# Minibinder design review: an alphaproteobacterial lipoprotein

The target is a lipoprotein from Alphaproteobacteria, possibly a single domain of it. Its site is mostly helical, mixing nonpolar side chains with acidic and basic ones.

Target sequence: MEIAMKPYAAIALFTALSIIAGCAPSQERFLAAREVLRGSEKARQYALSACVKKLSSAKDLKAGAILMDTSEKRAPRLACSRIVEAIRSRRLQYSDLVKLEQGRITPEMVKMIQGR

The starting design is a 65-residue minibinder with two helices: QLVFDDGGGSNSSQRFLLIGILALLYQIIMDIVEALEELFEKVKDGDDDDEELMEAMAKAAAKAQ

The two are predicted to dock like this:
């Protein structure tokens, strides 16, 4: 039995926090994501690709496509790229995520997804 | 957090539209954060050795402290 797994312990804590907070990321998780997106083009492309893949399997993109004035085929990439950029550039803040959890959508969030 | 908490069954078409858009934004943000955490695991396991990525991850971990 391996005893001194200190790197694994730190990583396990990170992973456990993700599982426990599956409803919403903590502020620390959100800020870490932003820093990774700011520092790495590869991370941006990875996040974009994963987002597009998951959103392309979503059932109902009609409202989103209308909001973005685009087709349902193009909506996932457009939405994902816009939100990745909003996080990277600090336009979308953790406080916006808190508002979304409260069932609130703001004009600034609408502008973000519309590319304005 | 699933839609049934609000208990609002009236005016369902307009409320479903608004709830749907809100849920979409929230899900996009969650998916992005989760994807980056998956990428972090790959870097930790040595599956990815991109210098820029590793530096960004190290800075993010230090800043989150």
């Amino acid at each position: 039995m391996e005893i001194a797994m200190k790197p694994y312990a730190a990583i396990a804590l990170f992973t456990a926090l993700s599982i426990i907070a599956g409803c919403a990321p903590s502020q620390e998780r959100f800020l870490a994501a932003r820093e990774v997106l700011r520092g790495s083009e590869k991370a941006r492309q990875y996040a974009l690709s994963a987002c597009v893949k998951k959103l392309s399997s979503a059932k109902d993109l009609k409202a989103g496509a209308i909001l973005m004035d685009t087709s349902e085929k193009r909506a996932p990439r457009l939405a994902c790229s816009r939100i990745v950029e909003a996080i990277r550039s600090r336009r979308l803040q953790y406080s916006d995520l808190v508002k979304l959890e409260q069932g609130r959508i703001t004009p600034e969030m609408v502008k973000m997804i519309q590319g304005r | 957090q699933l839609v049934f908490d609000d208990g609002g069954g009236s005016n369902s078409s307009q409320r479903f539209l608004l709830i749907g858009i809100l849920a979409l934004l929230y899900q996009i943000i969650m998916d992005i954060v989760e994807a980056l955490e998956e990428l972090f695991e790959k870097v930790k396991d040595g599956d990815d050795d991109d210098e820029e990525l590793m530096e960004a991850m190290a800075k993010a971990a230090a800043k989150a402290q």

All structures and binding outcomes here are predictions, with no affinity measurements behind them. Each variant changes the binder and is compared with the current lead, initially the starting design.

## L24W/I28L/A35D/E52N

With L24W/I28L/A35D/E52N, predicted binding goes down. W24 trades target L55 for G64, A79 and I113, while L28 loses target C51. D35 leaves target Y46 and pairs with K54, and N52 gives up a hydrogen bond to the backbone of target E41. The new contacts apparently fail to compensate, though no single change can be blamed.

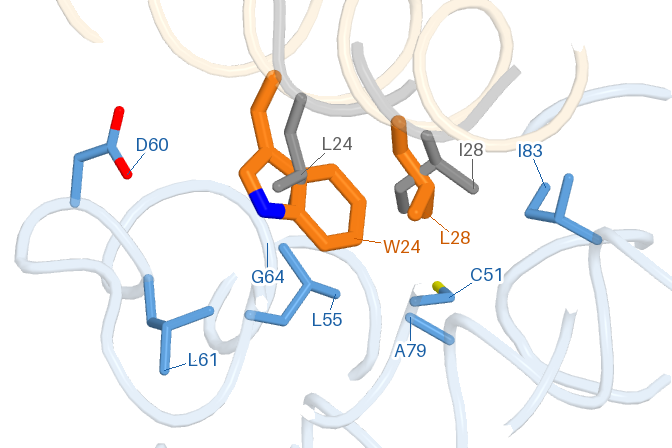
L24W and I28L near target L55, A79 and I83, with old side chains gray, new ones orange and target residues blue. The close-ups each come from a single predicted structure, whose polar contacts are dashed; some don't hold up in repeat predictions, and the text doesn't count them.

## I32F/K44R

Upon I32F/K44R, the complex is predicted to form far less readily. The binder's I32 sits among target C51, I83, V84 and I87, and its K44 meets target I11. The variant cannot be placed reliably. A rigid ring may overfill the space at 32, but that is inference, and K44R may contribute.

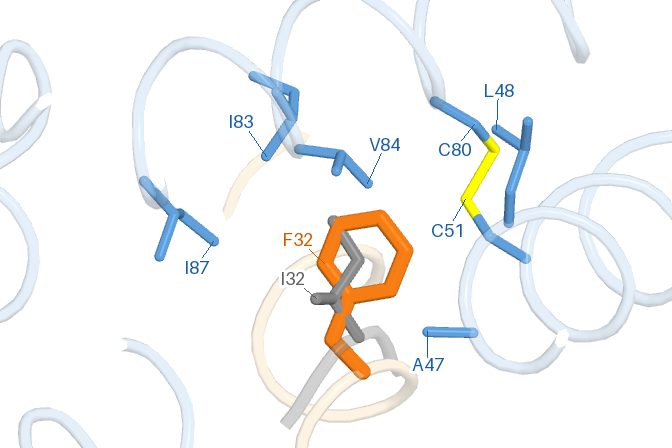
I32F with target C51, I83, V84 and I87.

## M57K

Against the current lead, M57K is predicted to make a far poorer binder. M57, on the second helix, rests against target V36, whereas lysine finds no lasting partner. The salt bridge from binder D48 to target K42 also disappears. A charge probably suits this nonpolar spot badly.

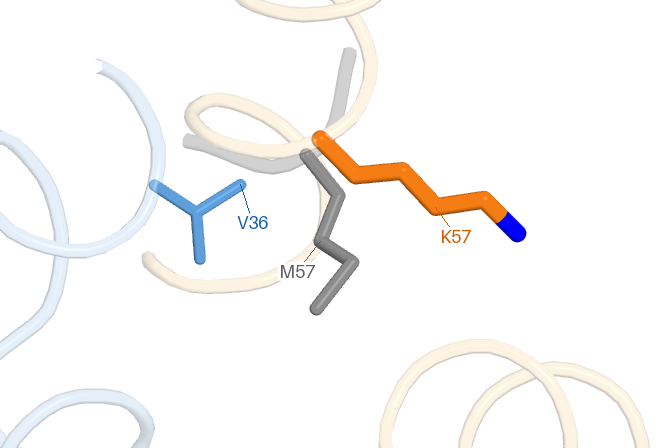
M57K beside target V36.

## A60E

With A60E in place, the modelled binder falls far short of the current lead. The alanine lies against target A32; glutamate loses that contact and only grazes target E35. The bridge from binder D48 to target K42 goes too. Added bulk and like-charge repulsion are both plausible causes.

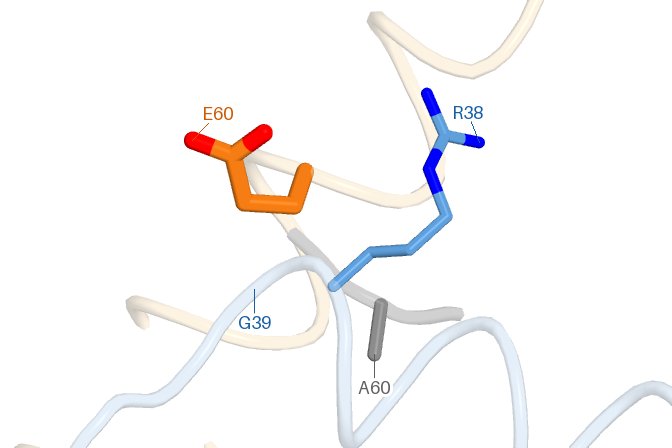
A60E with target R38 and G39, the old binder overlaid on the new pose.

## D31Y/L39F/E52Q/L53F

The D31Y/L39F/E52Q/L53F variant is a looser predicted binder than the current lead. Y31 lies along target C51, K54 and L55 but cannot keep aspartate's salt bridge to K54. Q52 loses the hydrogen bond to target E41. F39 adds target K42 and F53 settles against V36, so the lost polar interactions may outweigh the extra aromatic contact.

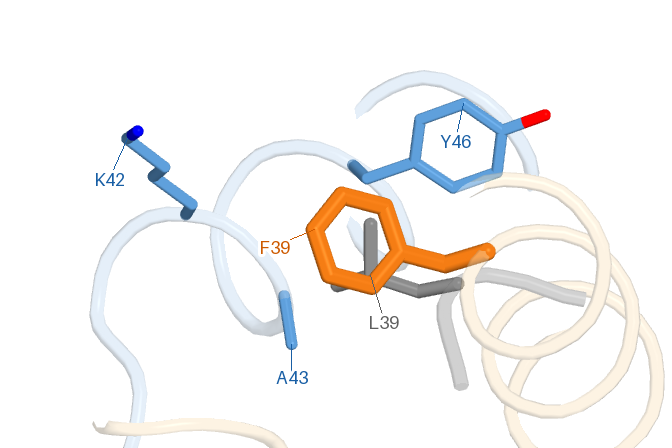
L39F with target K42, A43 and Y46.

## L24R/I28R/E37Q/L53I

For L24R/I28R/E37Q/L53I, predicted binding drops. R24 leaves target L55 for D60, and R28 brings a charge among target C51, L55 and I83. Q37 replaces the salt bridge to target R29 with a hydrogen bond, while I53 meets target K42. Placing arginines in a largely nonpolar patch is a likely cost.

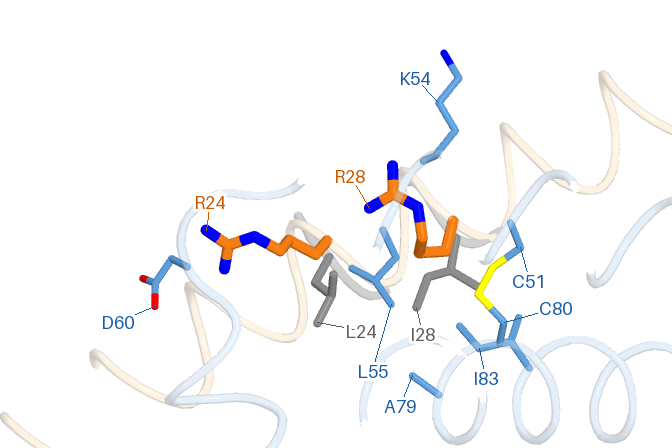
I28R and L24R with target C51, L55, D60 and I83.

## E37Q

Upon E37Q alone, the complex is predicted to form about as readily. The salt bridge to target R29 fades to a marginal contact. That pair appears dispensable, which points to the other changes as the trouble in the previous variant.

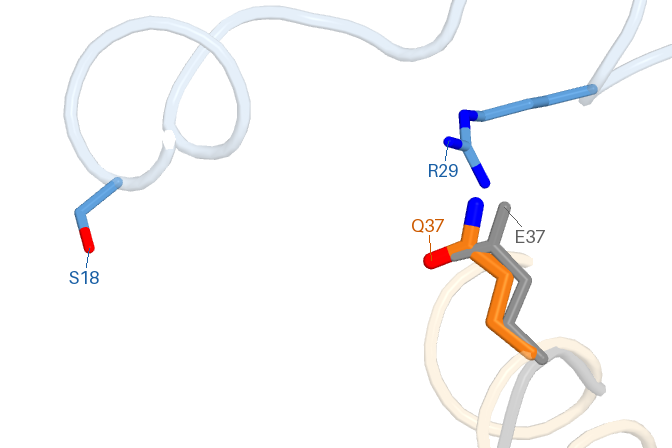
E37Q with target S18 and R29.

## L24F

Against the current lead, L24F is predicted to give a better binder. Leucine reaches only target L55; phenylalanine keeps it and adds D60, L61, G64, M68 and A79. The flat ring seems to fill a hollow that leucine leaves partly empty, without abandoning L55 as tryptophan and arginine do. This variant becomes the current lead.

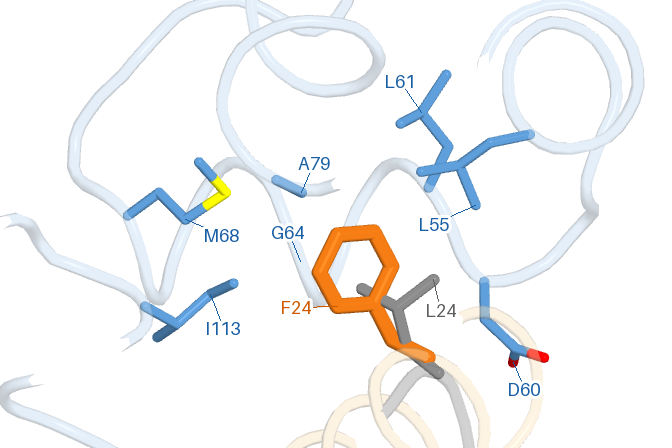
L24F among target L55, D60, L61, G64, M68 and A79.

## E37Y/A60V

With E37Y/A60V in place, the binder is predicted to underperform the current lead. Y37 touches target R29 without a salt bridge, and V60 extends from target A32 to E35 and V36. Binder K63 loses close contact with target E35. Since the R29 bridge looks expendable, crowding at 60 is a reasonable suspect, although tyrosine may cost something too.

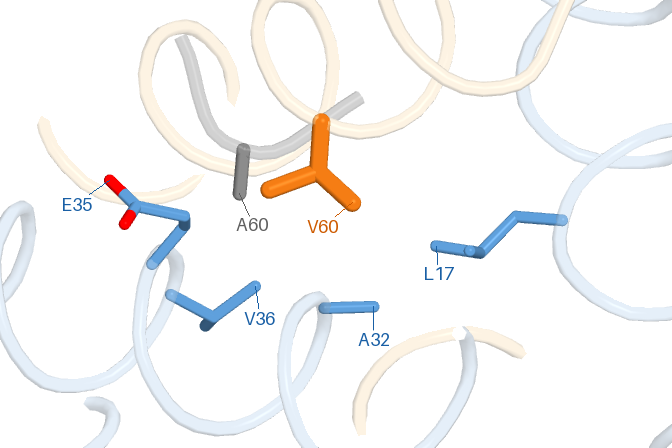
A60V with target A32, E35 and V36.

## I29Q

The I29Q variant is expected to bind more loosely than the current lead. Isoleucine nestles among target F30, L92 and L97; glutamine keeps the leucines but loses F30. A polar amide is probably a poor match for these greasy neighbours.

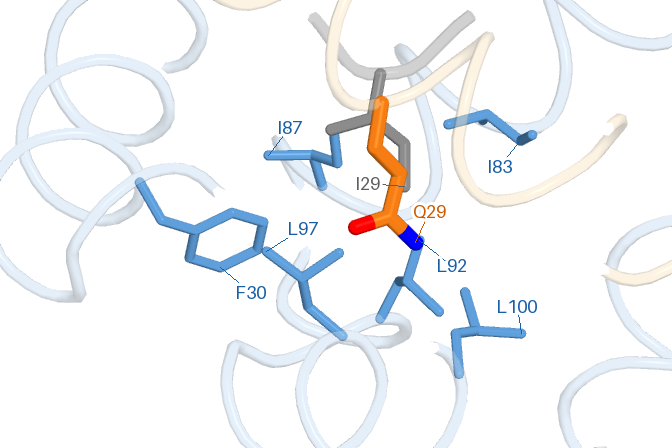
I29Q with target F30, L92 and L97.

## E52L

For E52L, computed binding goes down. The glutamate, on the second helix, lies against target G39 and S40, which leucine hardly reaches. This turn offers backbone and hydroxyl groups, so it plausibly prefers a long polar partner.

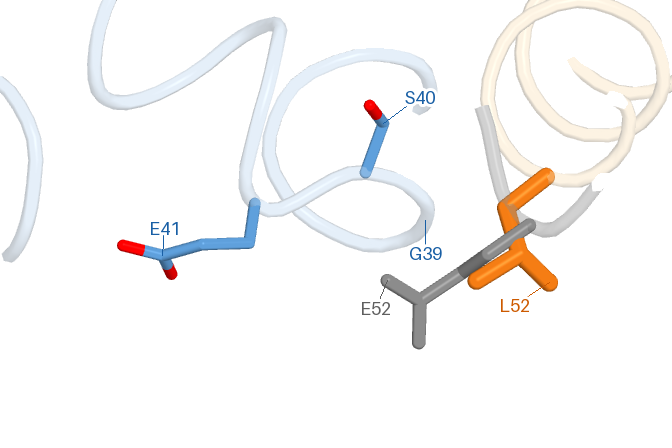
E52L beside target G39, S40 and E41.

## Y26M/I28W

Upon Y26M/I28W, the modelled complex forms far less readily. M26 touches more of the target but cannot make tyrosine's hydrogen bond to target E101. W28 spreads to target A79 and I113, while binder F24 loses target L55. Tryptophan may be crowding the neighbouring ring, though the two changes are not separated.

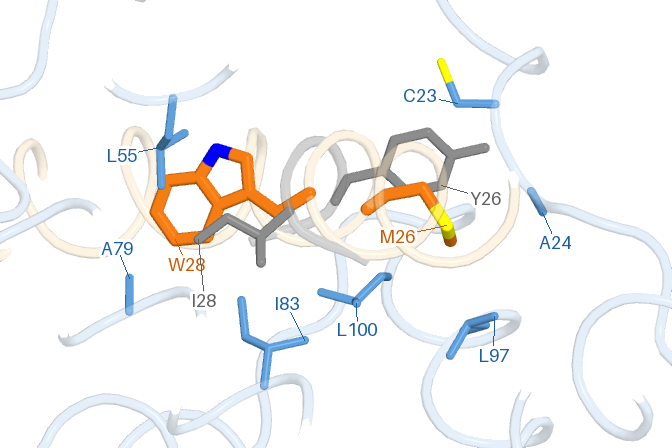
Y26M and I28W with target L55, A79, I83, L97 and L100.

## I28T/K63I

Against the current lead, I28T/K63I yields a better predicted binder. The smaller T28 keeps target L55 and I83 and adds C80. On the second helix, I63 exchanges a salt bridge with target E35 for nonpolar contact with target L31 and E35. Either a better fit beside F24 or the new contact at 63 could be responsible. Both changes carry forward.

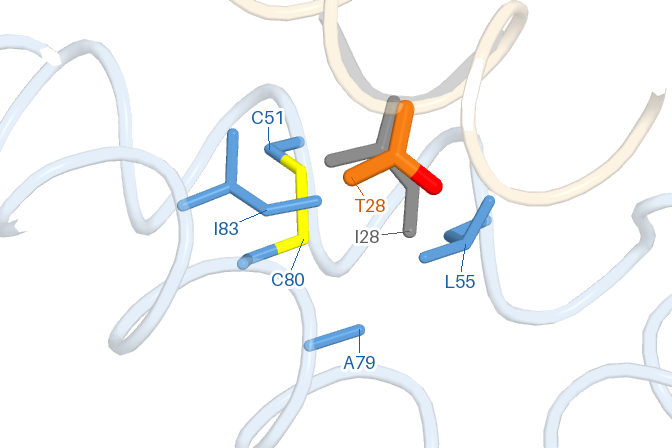
I28T with target L55, C80 and I83.

## L25D

With L25D in place, the modelled binder underperforms the current lead. Leucine sits among target L67, L100, I105 and I113. Aspartate leaves them for a salt bridge with target K59, and the binder shifts position. The new charge pair evidently does not repay the lost hydrophobic anchor.

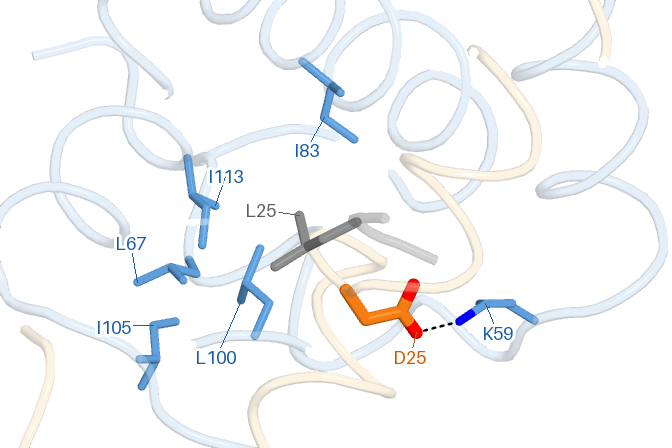
L25D with target K59, L67, L100, I105 and I113.

## M57L/A64L

The M57L/A64L variant is predicted to bind about as tightly as the current lead. L57 retains target V36, consistent with a need for nonpolar character rather than methionine itself. L64 reaches target E28, R29 and A32, but binder E52 and D48 lose contacts. Gains and losses may cancel, and the current lead stays.

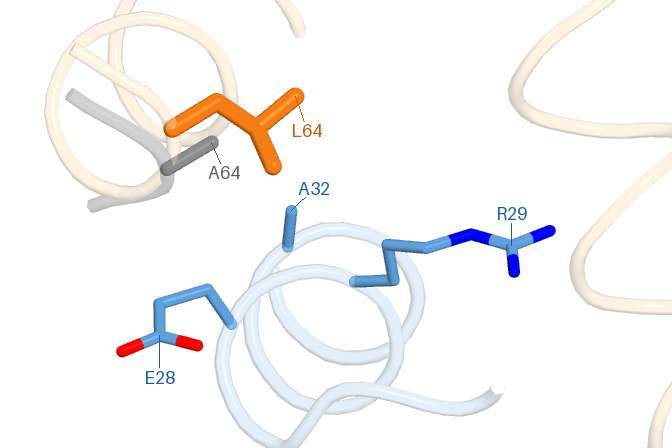
A64L with target E28, R29 and A32.

## L22R

For L22R, predicted binding stays about level. Leucine touches target G103 and R104; arginine lies along target L100, G103 and I105 and hydrogen-bonds to the L100 backbone. Binder Y26 loses its hydrogen bond to target E101, perhaps offsetting that gain. The change is not kept.

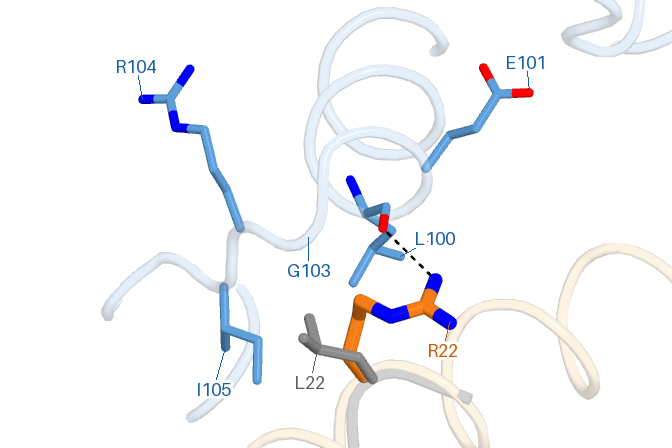
L22R with target L100, G103, R104 and I105.

## A23G

Upon A23G, the complex is expected to form about as readily. Removing the methyl group nearly eliminates this residue's contact with target D60, which therefore seems to contribute little. The current lead is unchanged.

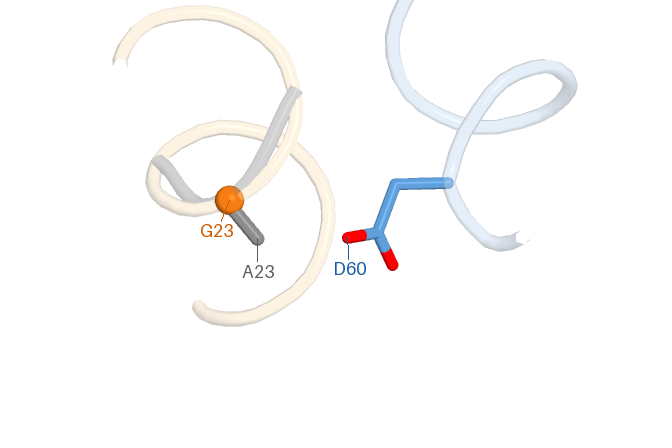
A23G beside target D60, the old binder overlaid on the new pose.

## I21T/D45Q/E52N/L53T

Against the current lead, I21T/D45Q/E52N/L53T leaves a poorer predicted binder. T21 keeps target L67 but swaps A63 for I105, and position 45 has no stable target partner either way. T53 gains a hydrogen bond to target S40, while N52 draws back from G39 and S40. That retreat echoes E52L, though reduced nonpolar bulk at 21 may also matter.

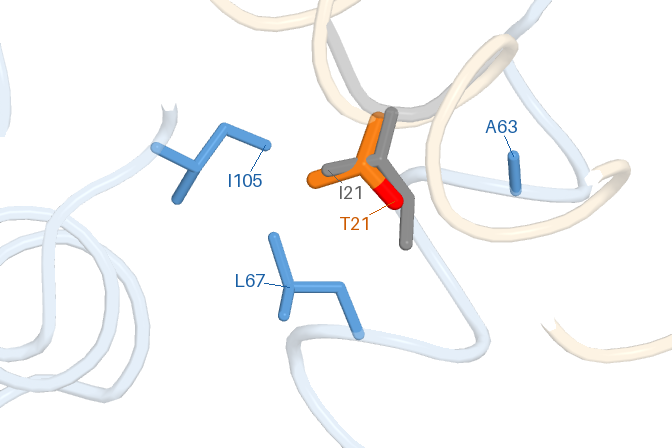
I21T with target A63, L67 and I105.

## L2Y/A23G/Q27N/A64L

With L2Y/A23G/Q27N/A64L in place, the binder is predicted to outbind the current lead. Y2 holds no stable contact, G23 and N27 only brush target D60, and L64 rests against target E28 and A32. Binder E52 regains its hydrogen bond to target E41. A23G alone and A64L paired with M57L are both about neutral, so the contacts do not clearly explain the gain. All four changes are kept.

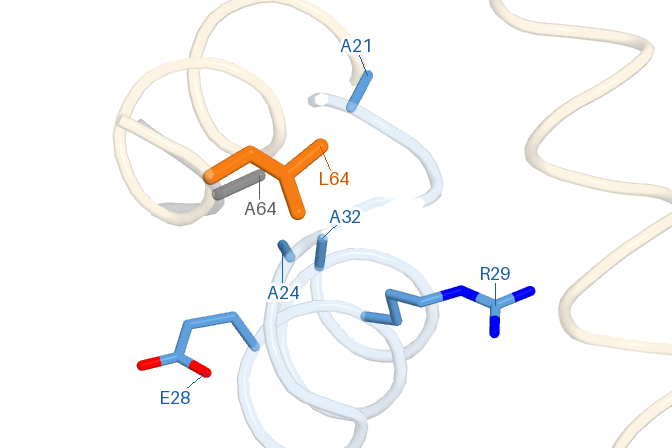
A64L with target E28, R29 and A32.

## The final design

That variant is the best overall, carrying L2Y/A23G/L24F/Q27N/I28T/K63I/A64L. Its predicted binding is far better than the starting design's, and its interface is modelled with confidence.

Final sequence: QYVFDDGGGSNSSQRFLLIGILGFLYNTIMDIVEALEELFEKVKDGDDDDEELMEAMAKAAAILQ

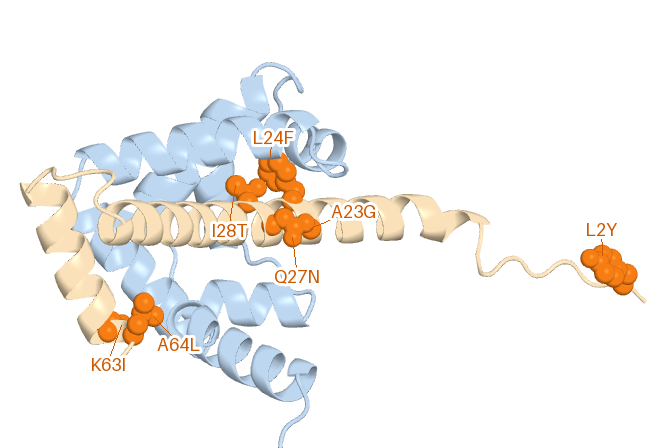
The final complex, target pale blue and binder pale orange, with side chains that differ from the start as orange spheres.

## What the target wants

The predictions favor a nonpolar face on the binder's first helix. The clearest gain is phenylalanine at 24, set among target L55, L61, M68 and A79. Binder L25 against target L100 and I113, and I29 against F30, L92 and L97, are best left hydrophobic. Isoleucine is the safer choice at 32, and a compact side chain at 28, where every variant with leucine, arginine or tryptophan falls behind in combination with other changes.

On the second helix, the predictions favor methionine or leucine at 57 against target V36, alanine at 60 against target A32, and glutamate at 52 beside target G39 to E41. Binder I63 and L64 add nonpolar contact near target E28, L31 and A32, though neither is tested alone. Positions 22, 23 and 37 tolerate the single changes tried.

The things to avoid are charge or polarity at 25, 29 and 57, and added bulk at 28, 60 and probably 32. On this target, a new salt bridge or a wider spread of contacts does not by itself improve predicted binding.